# Nanobody mutations at a helix-and-loop site on an HPr domain

The site on this HPr domain-containing protein from Bacillales poses a problem of mixed chemistry. Its helices and a neighbouring loop place methionine, leucine and valine beside charged side chains and exposed backbone, and a binder has to accommodate them together.

Target: MKEIISTNVLVQNRFTMKKMLEIYQVAKQFEGTTYLYSKHKAVDASNLSKLVSFLLTVKPQTTLKIIVEGNEVQKHLEEIKEMCSNHVSVLRMSEKRLINSAETFQL

Starting nanobody: QLQLVESGGGLVQAGGSLRLSCTASGSTTGMGWFRQGPGKEREFVAYIIVEIGTIFYADSVKGRFTISRDNAKNTLYLQMNSLKSEDTAVYYCAAEPEDPSDGEYVWGKGTRVTVSS

Predicted complex (target, then binder):
């Protein structure tokens, strides 16, 4: 059984490439999946090419949803939020859920 | 306002090489290459963070492509070796402006690379 958590953040400053690569590295090491969602598009943060291409289009004042699925999701989400603290502000925490591994998260 | 001009695209056989160039009209904090194949979304290829020289590559091009920069000329290069048909795309140069008032990433118009098998 795995968990899912999400939160909405408001982008305050454009993401730098250095920050995008830091997000990628943290997401790649996580035993689970980290999704970023905005404007009807989602990206798996462990896919560098798609992550960079997605984040380049994210402007200040955009709401970005961070979705984490797997184990220790709260710890991973806090790590992502801390790493991005100069670029985003947290709007509100979404609820955490326990899901079967076969379930899908609706974006 | 920052402008980017790419060159060096062309037709090449699989296994061949090409070198792309991109000249920036002003200061940047980072520059890189992206590409868009037929019917595909634009994807990241390689990037250099200018100040510290850190370089990143997409997994699909590691070991075959080399990014480099001539700081004096504000010119970015992409050496592409061992080219494959899946490398066929329009290659775009992108840059992060140094001036905060130029807050968005800047894109070139692209240069076409066709790899024939």
């Amino acid at each position: 059984m795995k968990e899912i958590i999400s939160t909405n953040v408001l982008v305050q400053n454009r993401f730098t490439m250095k920050k995008m690569l830091e997000i990628y590295q943290v997401a790649k090491q996580f035993e689970g999946t980290t999704y970023l969602y905005s404007k009807h598009k989602a990206v798996d943060a462990s896919n560098l090419s798609k992550l960079v291409s997605f984040l380049l289009t994210v402007k200040p004042q955009t709401t970005l949803k961070i979705i984490v699925e797997g184990n220790e999701v709260q710890k991973h989400l806090e790590e992502i939020k801390e790493m991005c603290s100069n670029h985003v502000s947290v709007l509100r925490m979404s609820e955490k859920r326990l899901i079967n591994s076969a379930e899908t998260f609706q974006l | 306002q920052l402008q980017l001009v790419e060159s060096g695209g062309g037709l090449v056989q699989a296994g061949g090489s090409l070198r792309l160039s991109c000249t920036a009209s002003g200061s940047t904090t980072g520059m890189g290459w992206f590409r868009q194949g037929p019917g595909k979304e634009r994807e990241f290829v390689a990037y250099i963070i200018v100040e510290i020289g850190t370089i990143f590559y997409a997994d699909s091009v590691k070991g075959r492509f080399t990014i480099s920069r001539d700081n004096a000329k504000n010119t970015l290069y992409l050496q592409m070796n061992s080219l494959k048909s899946e490398d066929t795309a329009v290659y775009y140069c992108a840059a992060e402006p140094e001036d905060p008032s130029d807050g968005e990433y800047v894109w070139g118009k692209g240069t076409r690379v066709t790899v024939s098998s």

All structures were computed, and the binding changes reflect a prediction model's assessment of each interface, not measurements. Numbering is sequential along each chain rather than by an antibody scheme. Every mutation was made in the binder and compared with the parent, the best design up to that point.

## Round 1: Y105->D

With Y105->D in place, the binder was predicted to bind worse. The tyrosine had rested against target R14, M20 and L56 and hydrogen-bonded to the backbone of F15 and M17. The variant could not be placed reliably, but a short, charged side chain probably suited this partly greasy patch poorly.

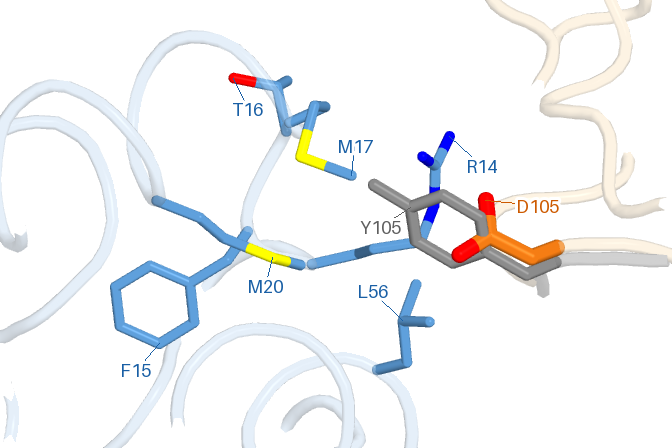
Y105->D laid onto the parent's pose, with the old side chain gray, the new one orange and target residues, including R14, M17 and L56, blue. Each close-up shows one of several predicted models, with close polar atoms joined by dashes; some don't hold up in repeat predictions, and the text doesn't count them.

## Round 2: E51->S + D102->S

E51->S + D102->S shifted predicted binding favorably, and both mutations were kept. Neither position held a steady target contact before or after, although binder F44 gained a backbone hydrogen bond to target S53. The local contacts did not explain the gain, and neither mutation could be credited alone.

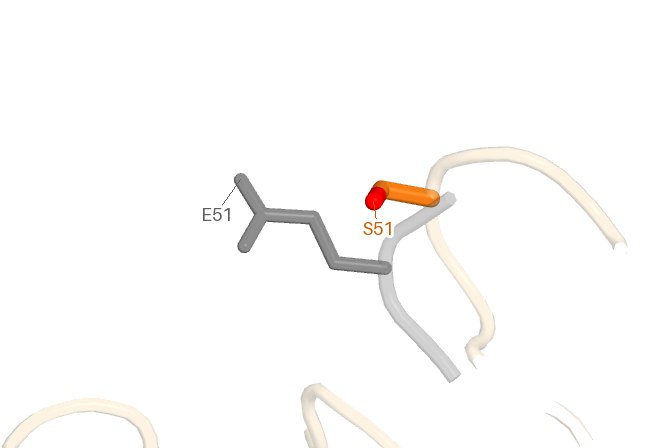
E51->S, with no target residue near enough to draw.

## Round 3: F56->Y

There was reason to expect weaker binding from F56->Y. Tyrosine kept the phenylalanine's contact with target L21, reached L48 and hydrogen-bonded to Q25. These added contacts did not account for the decline.

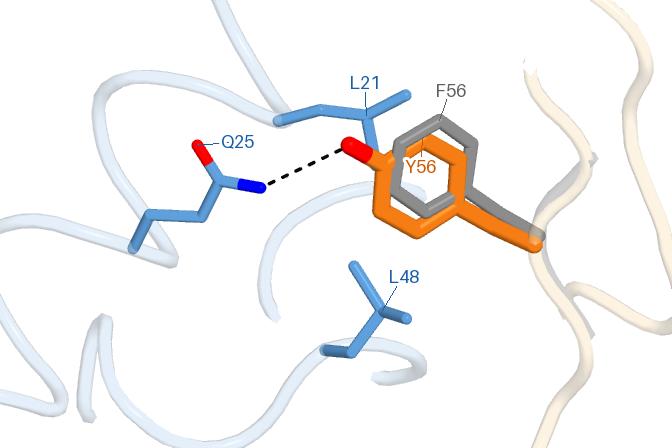
F56->Y beside target L21, Q25 and L48.

## Round 4: F56->E + Y105->K

Modelled binding after F56->E + Y105->K was about the same, so the parent stayed. Binder E56 retained target L21 and added L48 and a hydrogen bond to Q25. Binder K105 lay against target M17 and L56 and kept the backbone bond to F15, but lost the bond to M17 and the R14 contact. Binder F44 also lost its bond to target S53. Opposing effects may have cancelled.

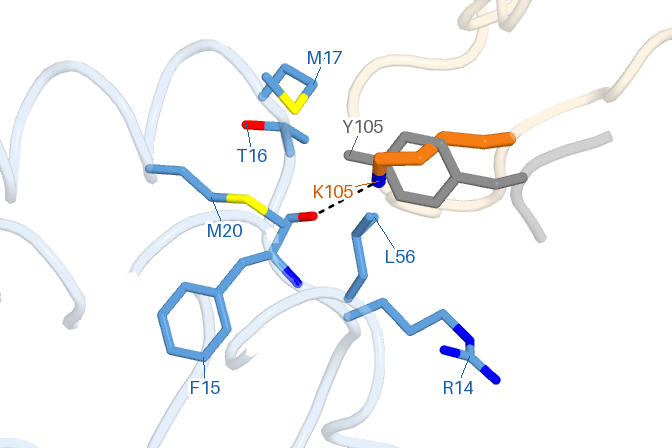
Y105->K among target R14, F15, M17 and L56.

## Round 5: Y105->L

Relative to the parent, Y105->L strengthened the predicted association and was carried forward. Leucine gave up target R14 and both backbone hydrogen bonds, settling against M17 and L56. Binder F34, Y47 and F56 gained contacts with target M17, L21 and Y24, respectively. Better nonpolar fit apparently outweighed the polar losses, which included binder F44's bond to target S53 and binder E41's salt bridge to target K41.

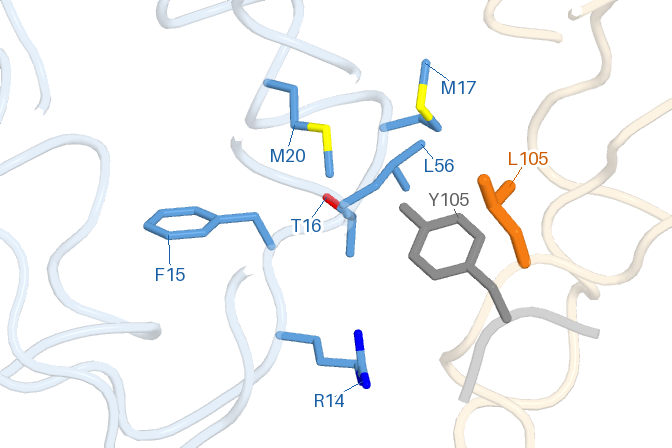
Y105->L among target R14, F15, M17 and L56.

## Round 6: Y47->V + E96->K

With Y47->V + E96->K, the nanobody was expected to bind far worse. Binder Y47 had covered target M17 and L21, while binder E96 touched target T16 and M17 and hydrogen-bonded to the M17 backbone. No dependable complex emerged, and either the smaller side chain or the reversed charge could have been responsible.

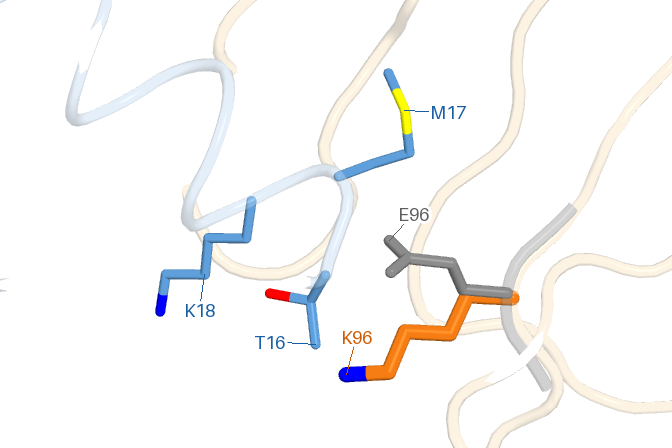
E96->K laid onto the parent's pose, near target T16, M17 and K18.

## Round 7: E96->L

Placed in the parent, E96->L shifted computed binding sharply for the worse. The variant's position on the target was uncertain. Leucine cannot accept a hydrogen bond through its side chain, suggesting that the glutamate's bond to the target M17 backbone had been an anchor.

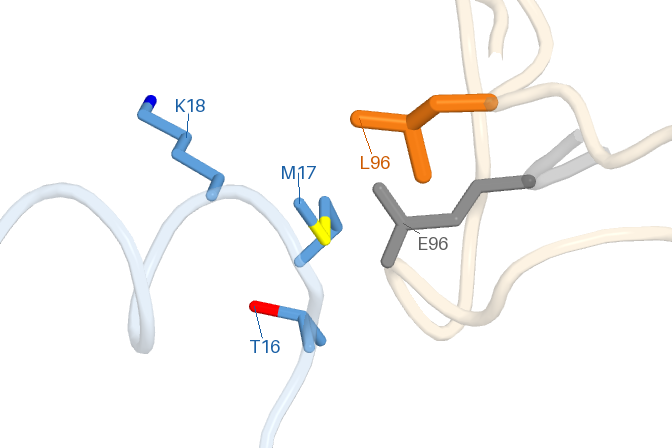
E96->L with target T16, M17 and K18.

## Round 8: Y47->L

Y47->L gave reason to expect much weaker binding. Leucine still met target M17 but no longer reached L21. Although binder I49 gained target M17, binder F34 and F44 lost it, and binder F56 lost target Y24. The aromatic ring may have supported the packing around it.

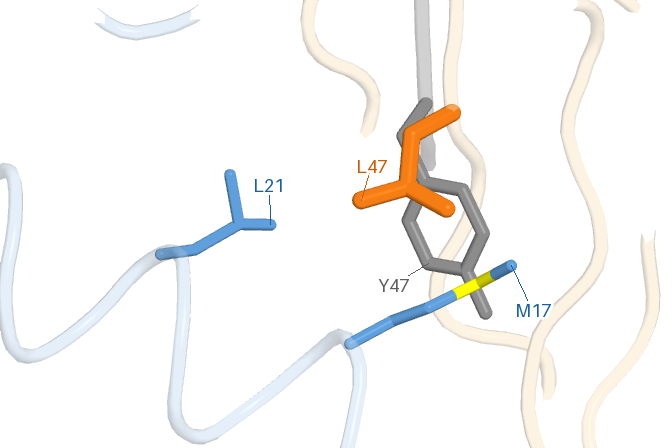
Y47->L beside target M17 and L21.

## Round 9: I49->Y

Predicted binding after I49->Y was weaker. Tyrosine preserved the isoleucine's contacts with target K18 and L21 and added a hydrogen bond to the K18 backbone. The contacts left the decline unexplained, though the ring may have been too bulky.

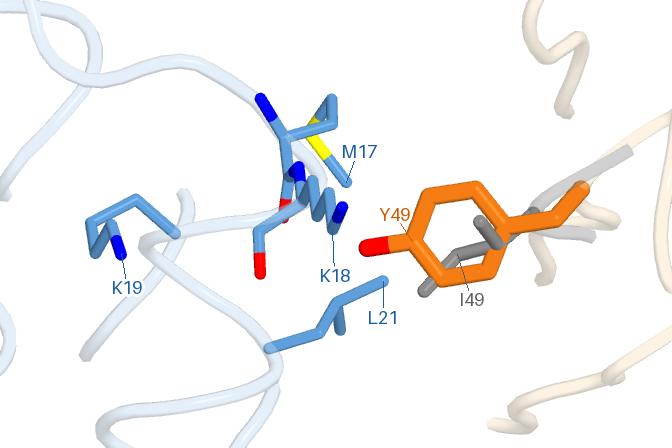
I49->Y beside target M17, K18, K19 and L21.

## Round 10: Y47->R + I49->W

Compared with the parent, Y47->R + I49->W greatly weakened the modelled association. The original pair had covered target M17, K18 and L21, whereas the variant had no trustworthy pose. Charge on a nonpolar patch and crowding by tryptophan were both possible causes.

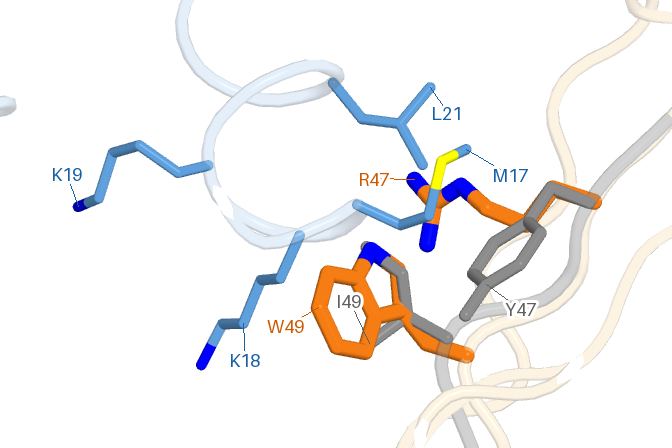
Y47->R + I49->W laid onto the parent's pose, near target M17, K18, K19 and L21.

## Round 11: F56->H + E104->I

Carrying F56->H + E104->I, the binder was predicted to bind less well. Histidine kept target L21 and Q25 but lost Y24 and L48, and binder Y47 came off target L21. Isoleucine still touched target R14 but could not form the glutamate's salt bridge with it. Either mutation may have been costly.

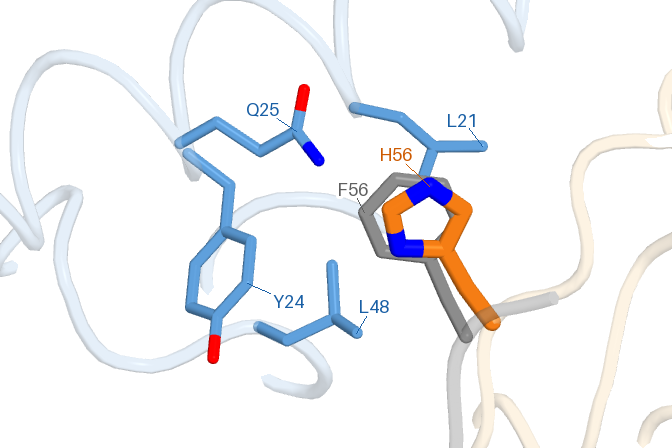
F56->H facing target L21, Y24, Q25 and L48.

## Round 12: F56->G

F56->G moved computed binding in a favorable direction, and the variant became the parent. The ring had lain against target L21, Y24, Q25 and L48, whereas glycine only grazed L21 and L48. Binder I49 gained target M17 while binder F34 and L105 lost it, and binder Y47 lost target L21. Contacts alone did not explain the improvement; removing the ring perhaps let the binder sit more comfortably.

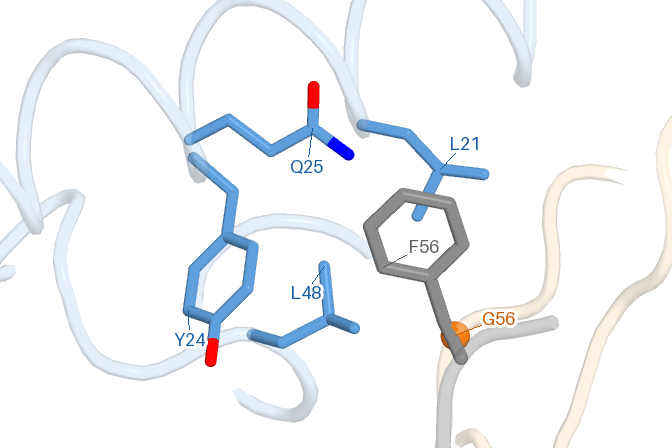
F56->G facing target L21, Y24, Q25 and L48.

## Round 13: G56->Y + E104->R

G56->Y + E104->R was expected to make binding weaker. Tyrosine filled the space by target L21, Y24, Q25 and L48 and hydrogen-bonded to Q25. Binder position 104 still touched target R14, now with a like charge. Repulsion, restored bulk or both could have contributed.

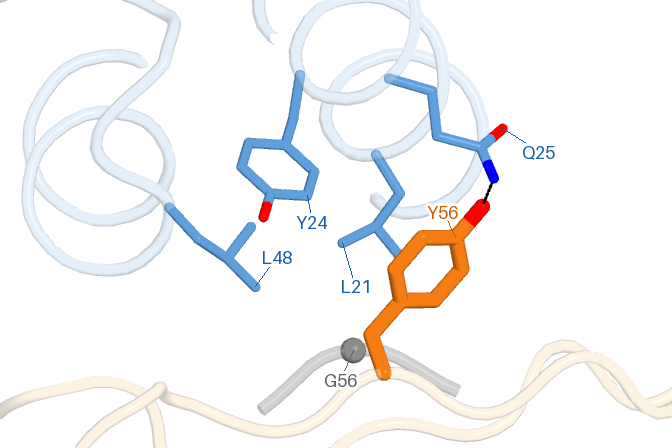
G56->Y facing target L21, Y24, Q25 and L48.

## Round 14: G56->R + S102->R

After G56->R + S102->R, predicted binding was far weaker. Binder R56 met target L21 and hydrogen-bonded to Q25, while binder R102 lost the serine's faint contact with target R14. Binder I49 also left target M17. Added positive charge may have been unwelcome at a site bearing arginine and lysines.

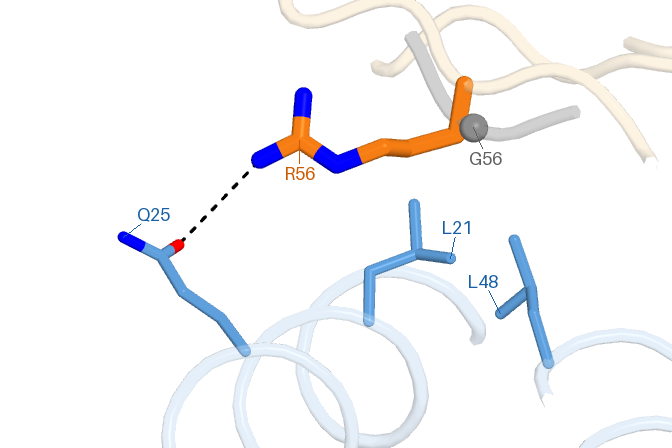
G56->R near target L21, Q25 and L48.

## Round 15: G103->W

Relative to the parent, G103->W weakened the computed association. Glycine had only brushed target R14, F15 and T16, whereas tryptophan pressed against R14 and P60. The binder loop may have needed glycine's small size or flexibility.

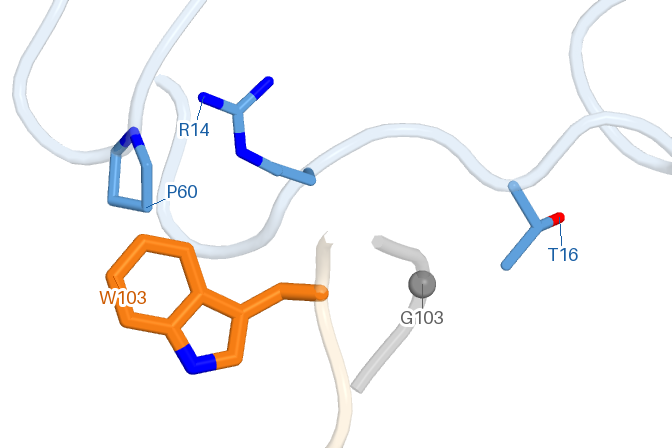
G103->W near target R14, T16 and P60.

## Round 16: G56->V + E104->Y

With G56->V + E104->Y in place, binding was modelled as far worse. Valine made firmer contact with target L21 than glycine had, but tyrosine merely skimmed target R14 and L56, where glutamate had rested on R14. Binder F34 and F44 lost target L56 and V52, respectively, suggesting that the pair disturbed the wider hydrophobic interface.

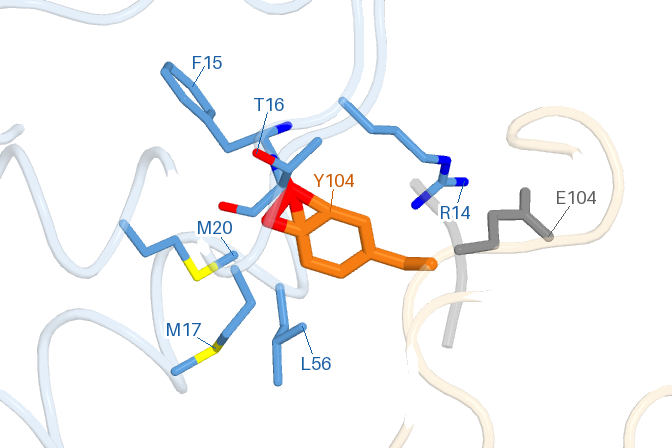
E104->Y with target residues including R14, M17 and L56.

## Round 17: G56->W + S102->E

G56->W + S102->E shifted predicted binding unfavorably. Tryptophan covered target L21, Y24 and Q25, while glutamate lost the serine's light touch on target R14. Binder F34 and Y47 regained target M17 and L21, respectively, and binder I49 lost M17. These exchanges did not identify a cause.

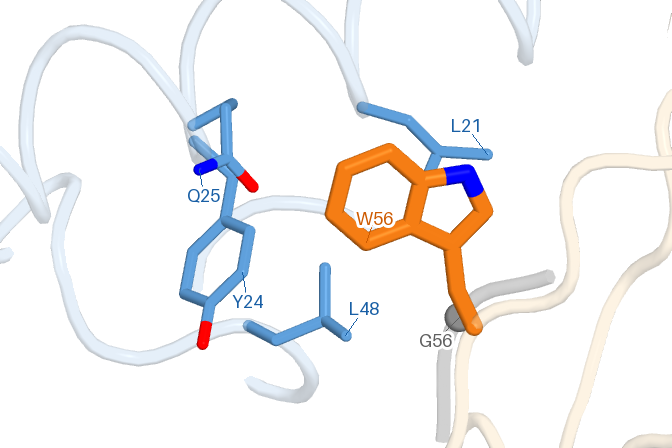
G56->W facing target L21, Y24, Q25 and L48.

## The best design and what the target wants

The best design came from round 12 and carried E51->S + F56->G + D102->S + Y105->L. It was predicted to bind far better than the start, with a confidently modelled interface.

Final nanobody: QLQLVESGGGLVQAGGSLRLSCTASGSTTGMGWFRQGPGKEREFVAYIIVSIGTIGYADSVKGRFTISRDNAKNTLYLQMNSLKSEDTAVYYCAAEPEDPSSGELVWGKGTRVTVSS

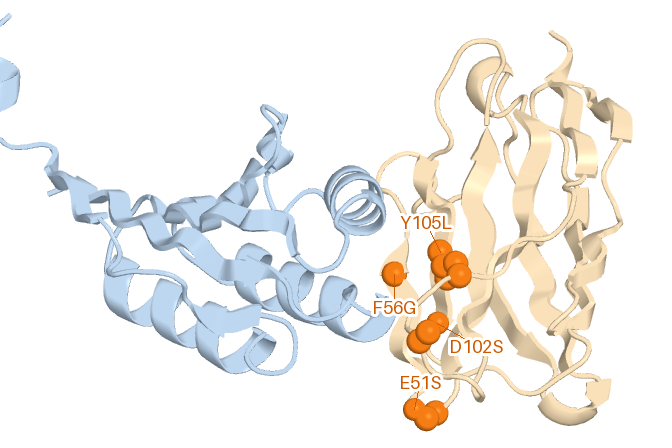
The final complex, with the target pale blue, the binder pale orange and side chains that differ from the start as orange spheres.

The predictions favored a hydrophobic face with a polar anchor. Binder F34 and F44, never varied, together covered target M17, L48, S49, V52 and L56. Tyrosine at binder 47 lay against target M17, and glutamate at binder 96 bonded to its backbone; leucine at either position was very costly. Aliphatic side chains were preferred to tyrosine at binder 49 and 105, with isoleucine against target M17, K18 and L21 and leucine against target L56.

Elsewhere on the binder, the predictions favored glycine at 56 and 103 and the serine pair at 51 and 102. Glutamate at 104 appeared to suit target R14, although it was only changed in double mutants. The models argued against bulky rings at 49, 56 and 103, aspartate at 105 and, less certainly, added positive charge. Extra contacts or hydrogen bonds alone were a poor guide to stronger predicted binding.